# Nanobody substitutions at the interface with D-alanine--poly(phosphoribitol) ligase subunit 2

Target, bacterial D-alanine--poly(phosphoribitol) ligase subunit 2: MTQLDRTYSQISEFVSRAFPLAKQREIGPDDSLFDNGIIDSMGTLEVIQFLEDEFGIEVSDEEMVDDHFESINRIARLVNSKLPDGLRDGQ

Starting nanobody, numbered sequentially along the chain: QVQLQESGGGLVQAGGSLRLSCAASGSISDITAMGWYRQAPGKLRELVAAITSRGKTIYADSVKGRFTISRDNAKNTVYLQMNSLKAEDTAVYYCNAILSEGGERVTYWGQGTQVTVSS

The two are predicted to dock like this:
Amino acid sequence: MTQLDRTYSQISEFVSRAFPLAKQREIGPDDSLFDNGIIDSMGTLEVIQFLEDEFGIEVSDEEMVDDHFESINRIARLVNSKLPDGLRDGQ
Amino acid sequence: QVQLQESGGGLVQAGGSLRLSCAASGSISDITAMGWYRQAPGKLRELVAAITSRGKTIYADSVKGRFTISRDNAKNTVYLQMNSLKAEDTAVYYCNAILSEGGERVTYWGQGTQVTVSS
């Protein structure tokens, strides 16, 4: 199991717990969280708080854009890009 | 449990300013985000501004550049500074808080404070 796979799993579990509609609609890794009504602007802030607390990263104002938070995979890639090299890309 | 107390609403002329306050008490260490929503008669409640415990903020497009959300950690209070008020800003303003209690998302709401902008 790669680090990216572990990062994805943690984010997916959080999203399903915080936004139950994600589980009810069986949201896949690349499905739009916005188009499917899973999260909104407040939900994006809740996700950011989780990421900063859980992974010890900082999400900058420039990174707080819809492209990064469009899907669980995109969020996982953002997190993985900010992890130390020994944890990056899930080797 | 968290209790939220809003204050600072009232009547103000268009172009004027108000500062809303929301004081949180109770189990406040679990708060991950706080925000302000508003609801005008016959409309849905909409997000105005929110701030996370780490200080990240977001604003509705309709209030960007006019409203500023901030927090005072020592007082467990969030503020909404509302400048250049317009008649369209007339609404009941509700504070809310989001908590992560044991990994579970819990939402608390204040009772609301009326803001009326006369033209």

All structures and binding effects described here are predicted by computation and have not been measured.

## CDR1 and CDR2 near target L45

The first mutant combines A to V at position 33 (CDR1) with S to R at position 53 and K to V at position 56 (both CDR2). Its predicted binding outlook is strongly positive relative to the starting design. Binder A33 only grazes target M42, whereas V33 packs against target M42, L45 and E46. Binder S53 hydrogen-bonds to target Q49; R53 does so through its backbone, packs on that residue and adds a salt bridge to target D53.

Binder V56 gives up the lysine's salt bridge to target E52 and hydrogen bond to the target V59 backbone, but keeps target M64 and reaches target L45. Binder R54 trades target D53 for target E58 and takes over the bond to V59, while binder G103 loses its hydrogen bond to target R17. Fuller nonpolar packing plausibly helps, though no single substitution can be credited. All three are carried forward.

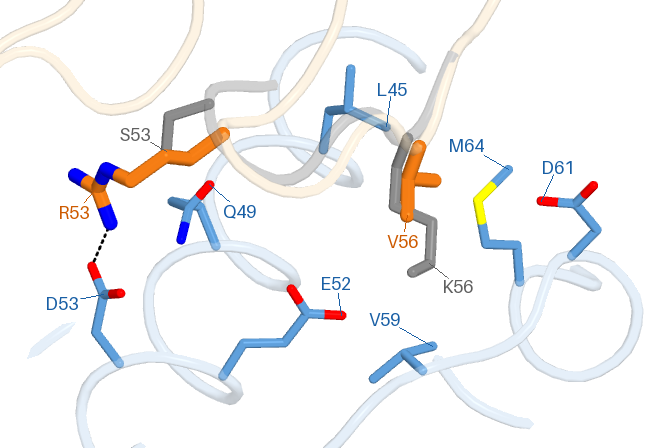
K to V at position 56 and S to R at position 53 near target L45, Q49, E52, D53 and M64, with old side chains gray, new ones orange and target residues blue. These views use one predicted model apiece and draw its polar contacts as dashes; a bond that most other predictions lack is treated as absent in the text.

With V to A at position 56, predicted binding deteriorates versus the best design so far. The valine packs against target L45 and M64, while alanine only brushes these residues and target I48. This hydrophobic patch seems to need more than a methyl group to cover it, and V56 stays.

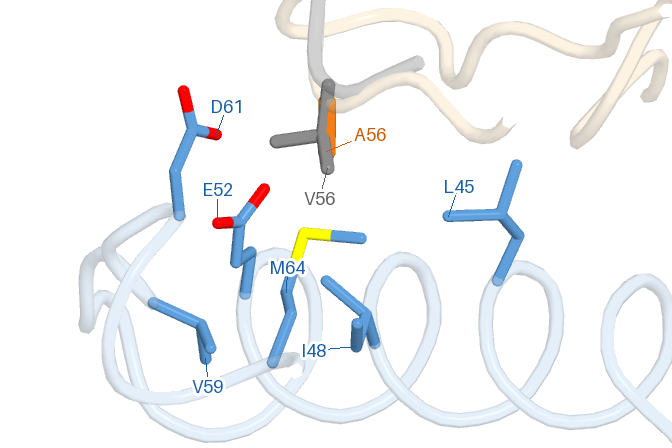
V to A at position 56, with target L45, I48 and M64.

## Charged positions in CDR3 and CDR2

When CDR3 receives I to L at position 98, E to K at position 104 and R to H at position 105, affinity will probably fall sharply. Beforehand, binder I98 packs on target M42 and E46, binder E104 lies at the edge of target R17, and binder R105 packs on target A18 and E46, forming a salt bridge with the latter. The mutant cannot be placed reliably on the target, so its contacts are unknown. Weakening the salt bridge and bringing a lysine near R17 could both be costly. None of the three is kept.

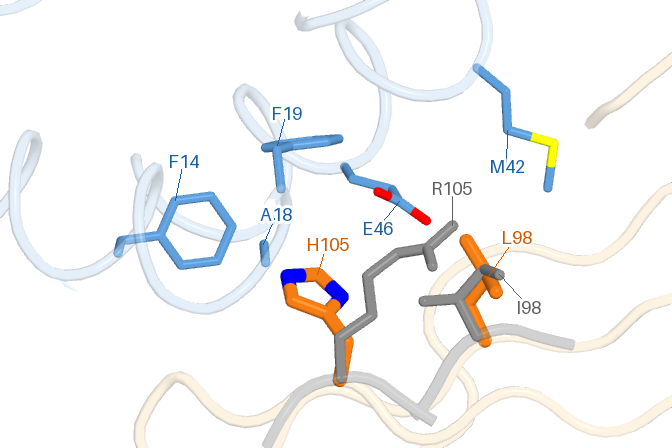
R to H at position 105 and I to L at position 98, with target F14, A18, F19, M42 and E46.

For T to R at position 32 (CDR1), together with I to L at position 51 and R to D at position 54 (CDR2), the computed outlook is strongly negative. Binder T32 rests on target Q49, binder I51 scarcely meets target L45, and binder R54 forms salt bridges with target E52 and E58. No dependable binding arrangement emerges for the mutant. Aspartate may be repelled by those glutamates, and arginine may be too long for position 32, but the effects cannot be separated. The set is discarded.

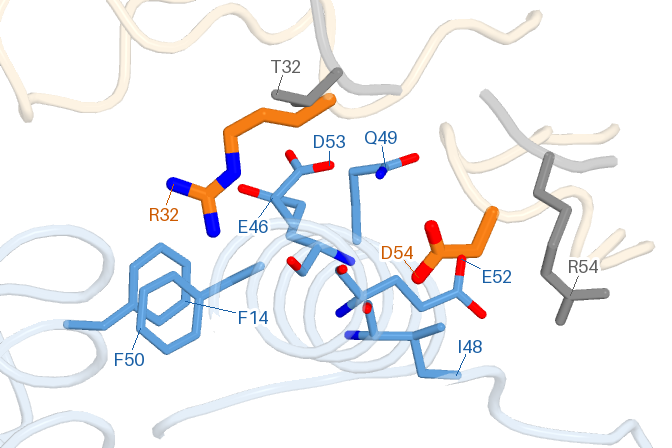
R to D at position 54 and T to R at position 32, overlaid on the earlier design's pose, with target residues including Q49, E52 and D53.

The next mutant carries T to L at position 52, R to H at position 54 and R to V at position 105, and its predicted binding is far below the best design so far. The nanobody shifts on the target. Binder L52 contacts target M64 in place of the threonine's partners, target L45 and Q49. Binder H54 retains contact with target E58 and the V59 backbone but has no salt bridges. Binder V105 also loses its salt bridge and packs on target F14, E46, Q49 and F50.

In this orientation binder T32 hydrogen-bonds to target Q49, and framework Y37 and L47 meet target M42 and S41, respectively. However, binder V33 leaves target M42 and E46, and binder A50 leaves M42. The new contacts apparently do not make up for those lost, and the substitutions are dropped.

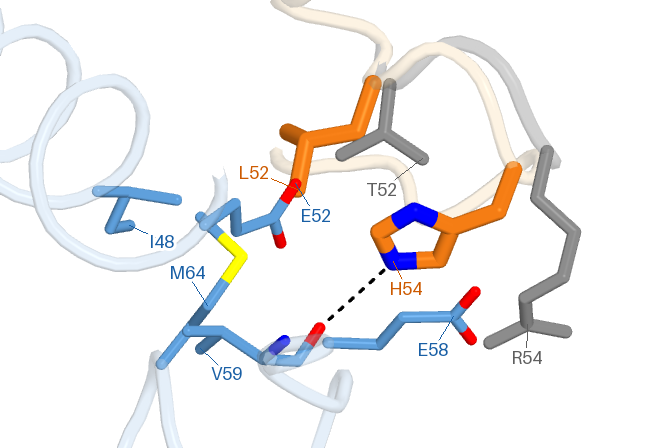
R to H at position 54 and T to L at position 52, with the earlier binder overlaid on the mutant's pose and target I48, E52, E58, V59 and M64 drawn.

## Around target M42 and Q49

With N to Y at position 96, at the base of CDR3, affinity is expected to decrease greatly. The asparagine is in only marginal contact with target M42. Tyrosine packs against it, but binder I98 loses M42 and binder V33 loses target L45. The ring appears to make its own contact at its neighbours' expense, so N96 is retained.

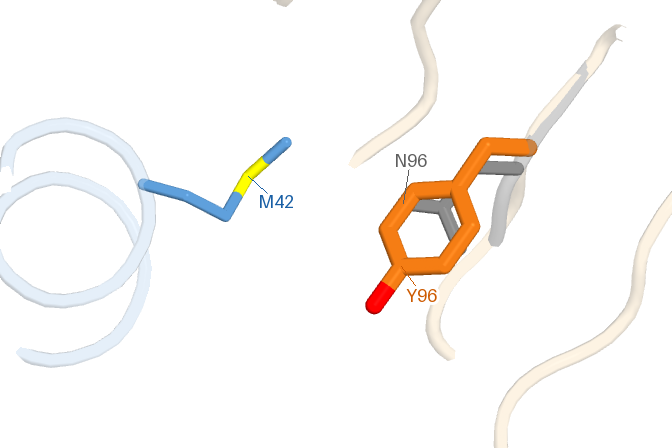
N to Y at position 96, with target M42.

The predicted outlook for M to Y at position 34 in CDR1 is negative. The methionine has no consistent contact with the target, and tyrosine only skims target M42, so the contacts do not explain the loss. This position usually points into the nanobody core, where a ring might disturb the support for CDR1. M34 stays.

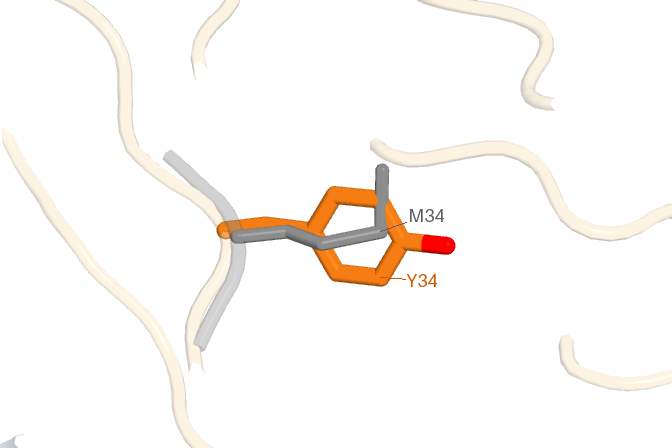
T﻿he M to Y substitution at position 34, with no target residue near enough to be drawn.

With T to V at position 32 and R to W at position 53, modelled binding deteriorates severely versus the best design so far. Both original residues pack on target Q49, and binder R53 also pairs with target D53. The mutant has no reliable position on the target. Valine is close to threonine in size, whereas tryptophan removes the charge and brings a rigid ring to a polar surface, making it the likelier cause, though this mutant cannot establish that. Neither is adopted.

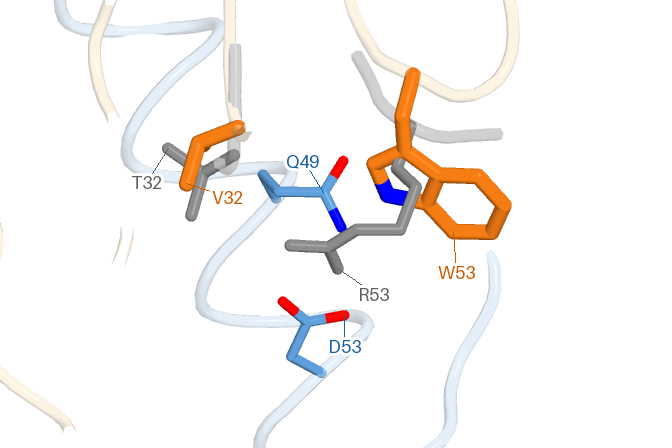
R to W at position 53 and T to V at position 32, with target Q49 and D53.

If CDR2 takes T to F at position 52, V to I at position 56 and I to V at position 58, affinity will probably drop steeply. The original residues all pack on target L45, with binder T52 also reaching target Q49, V56 target M64, and I58 target S41. The prediction yields no trustworthy complex for the mutant. Phenylalanine is the largest change and may overfill this closely packed region, although its effect is not isolated. All three original residues remain.

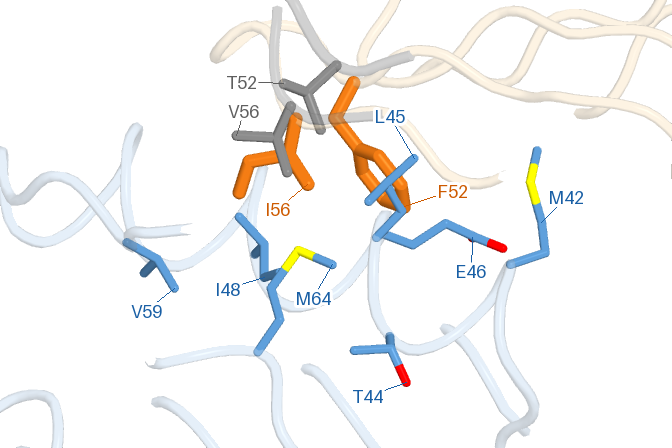
V to I at position 56 and T to F at position 52, overlaid on the earlier design's pose, with target residues including L45, I48 and M64.

For A to Y at position 50 in CDR2, the predicted outlook is strongly negative. The alanine's methyl group packs directly on target M42, and with tyrosine the nanobody no longer docks convincingly. There is probably too little room for a ring between the two proteins, and A50 is kept.

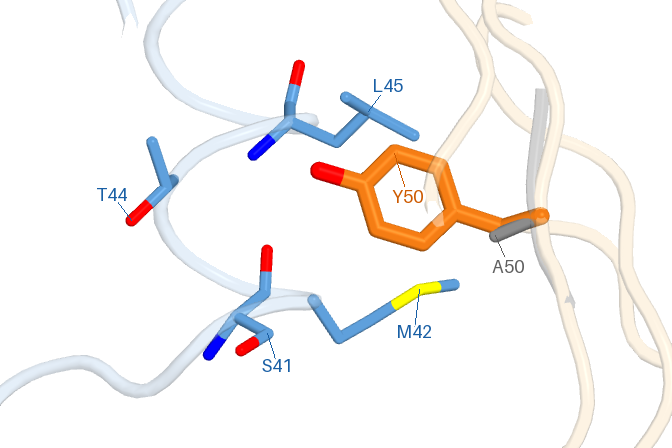
A to Y at position 50, overlaid on the earlier design's pose, with target S41, M42, T44 and L45.

## The CDR2 turn and neighbouring positions

With R to G at position 54, predicted binding improves over the best design so far. The arginine's salt bridges to target E52 and E58 disappear, as does its hydrogen bond to the target V59 backbone. In exchange, the backbone of binder G54 hydrogen-bonds to target Q49, and binder G103 regains its bond to target R17. Exposed salt bridges often contribute little, and glycine may let the turn settle more favorably against the target. G54 is carried forward.

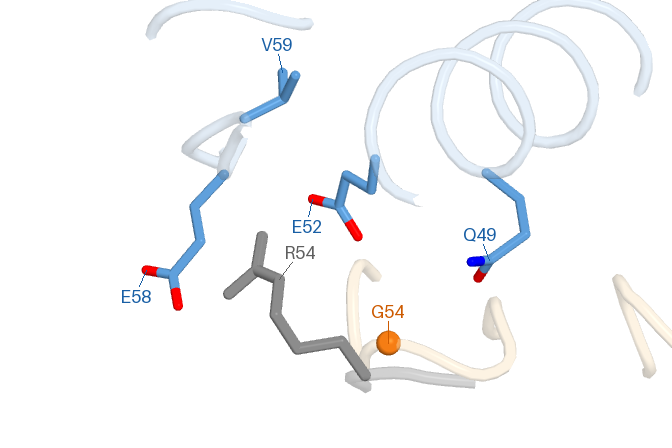
R to G at position 54, with target Q49, E52, E58 and V59.

After G to A at position 54, affinity is expected to decrease greatly. Alanine keeps the backbone hydrogen bond to target Q49, so the contacts offer no explanation. One possibility is that the turn prefers a backbone conformation accessible mainly to glycine, and that arginine partly offsets that cost with salt bridges that alanine cannot form. G54 stays.

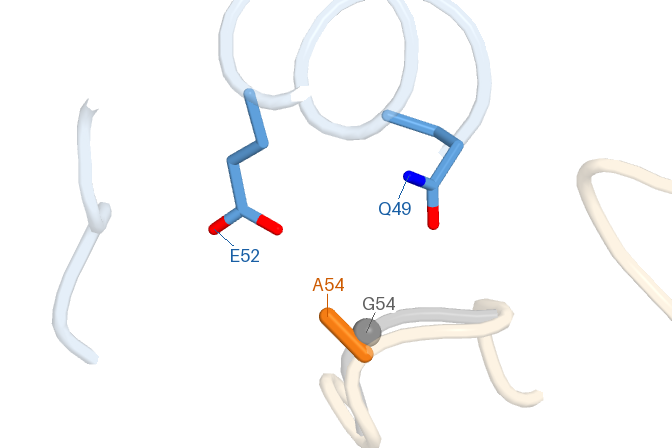
G to A at position 54, with target Q49 and E52.

For T to V at position 32 alone, the computed outlook is neutral. Valine packs on target Q49 as threonine does, while binder T52 gains a hydrogen bond to Q49 and binder G103 loses its bond to target R17. The hydroxyl at position 32 seems dispensable. This points further toward tryptophan as the problem in the earlier pairing, although that mutant still had R54. T32 is retained.

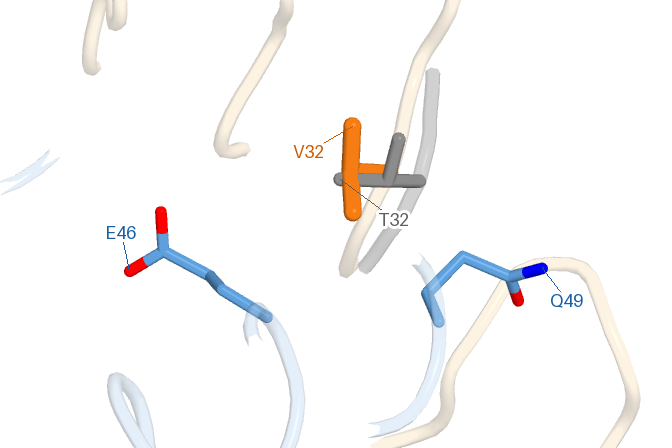
T to V at position 32, with target E46 and Q49.

With A to I at position 50, predicted binding falls far below the best design so far. Alanine fits against target M42, whereas the isoleucine mutant finds no credible pose. Since an aliphatic side chain fares poorly here just as an aromatic one does, size is the likely constraint. A50 again stays.

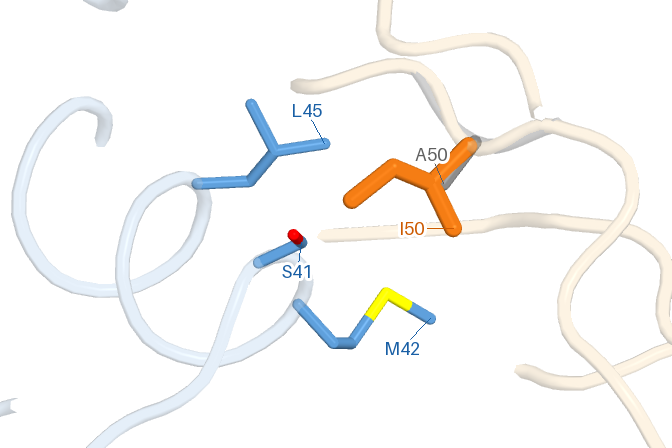
A to I at position 50, overlaid on the earlier design's pose, with target S41, M42 and L45.

## The flanks of the binding loops

Given I to V at position 58 in CDR2, with N to D at position 96 and I to V at position 98 in CDR3, affinity will probably change little. Binder V58 keeps target L45 and M64 but loses target S41, and binder V98 keeps target E46 but loses target M42. Binder D96 stays on the fringe of M42, as the asparagine does, and binder V56 gains packing on L45. The interface appears to tolerate this modest trimming, but the set is not carried forward.

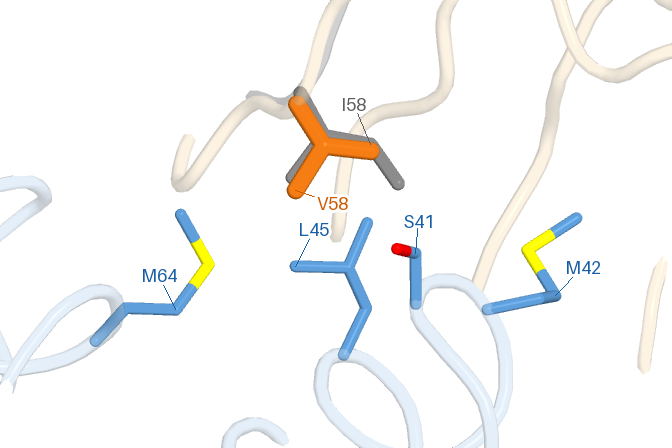
I to V at position 58, with target S41, M42, L45 and M64.

In CDR1, I to V at position 28, D to S at position 30 and T to V at position 32 together have a neutral predicted outlook. Positions 28 and 30 make no lasting target contact before or after, and binder V32 again packs on target Q49. The unchanged contacts fit the unchanged outcome, and the original residues remain.

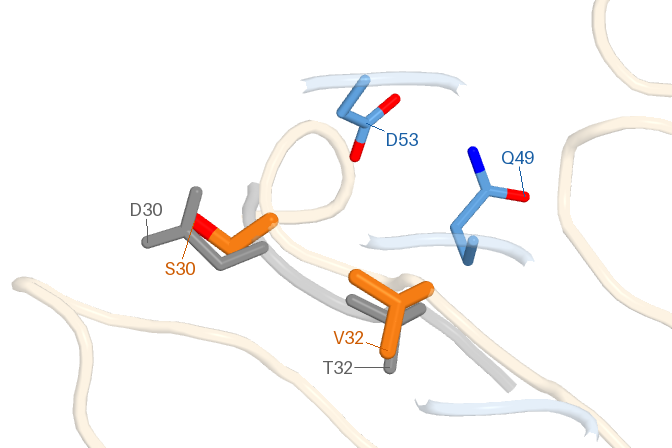
T to V at position 32 and D to S at position 30, with target Q49 and D53.

With S to H at position 100 and T to S at position 107, both in CDR3, predicted binding improves over the best design so far. Binder S100 has no stable target contact, but H100 packs on target F14 and E46 and hydrogen-bonds to E46. Position 107 stays clear of the target with either residue, and binder G103 loses its bond to target R17. An imidazole suits adjacent aromatic and acidic partners, so histidine is the likelier contributor, although it is not tested alone. Both substitutions are kept.

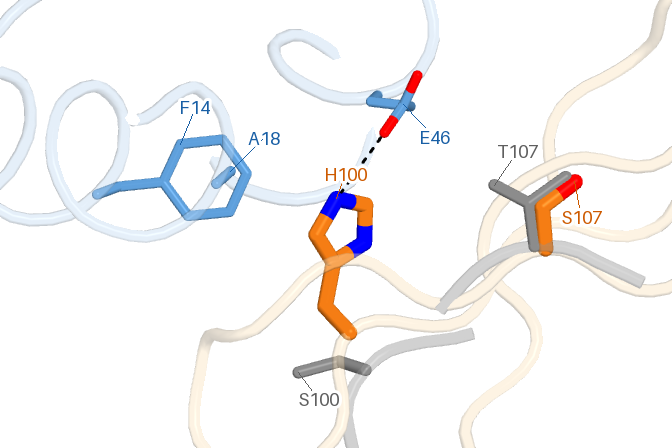
S to H at position 100 and T to S at position 107, with target F14, A18 and E46.

## The interface as a whole

This last mutant is the best design overall, with a confidently modelled interface and predicted binding far better than at the start. It carries V33, R53, G54, V56, H100 and S107.

Final nanobody: QVQLQESGGGLVQAGGSLRLSCAASGSISDITVMGWYRQAPGKLRELVAAITRGGVTIYADSVKGRFTISRDNAKNTVYLQMNSLKAEDTAVYYCNAILHEGGERVSYWGQGTQVTVSS

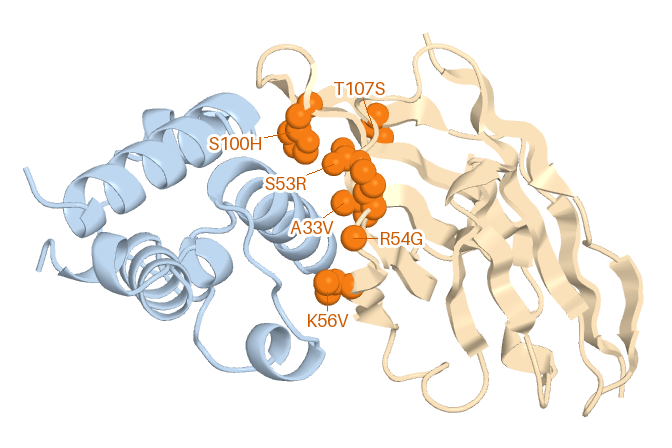
The final complex, with the target pale blue, the binder pale orange and side chains that differ from the start as orange spheres.

The predictions favor compact, mostly nonpolar side chains over the target's helical face at M42 and L45 and the neighbouring I48 and M64. Binder V33, A50, T52, V56 and I58 cover this surface, with I98 alongside on target E46. Position 50 does best small, while position 56 prefers valine to alanine. Valine is tolerated at position 32, and at positions 58 and 98 when introduced together with D96.

Around this patch, the favored design meets the target's polar residues with complementary groups. The backbones of binder R53 and G54 hydrogen-bond to target Q49, R53 pairs with target D53, and the binder G102 backbone bonds to target R17. Binder H100 and R105 both engage target E46, with the histidine also lying against target F14. Glycine is preferred at position 54, even at the cost of salt bridges.

The predictions disfavor bulk at position 50, tyrosine at positions 34 and 96, and alanine at positions 54 and 56. Larger residues at position 52, arginine at position 32, tryptophan at position 53 and replacement of R105 also warrant caution, although each appears only in combination with other substitutions.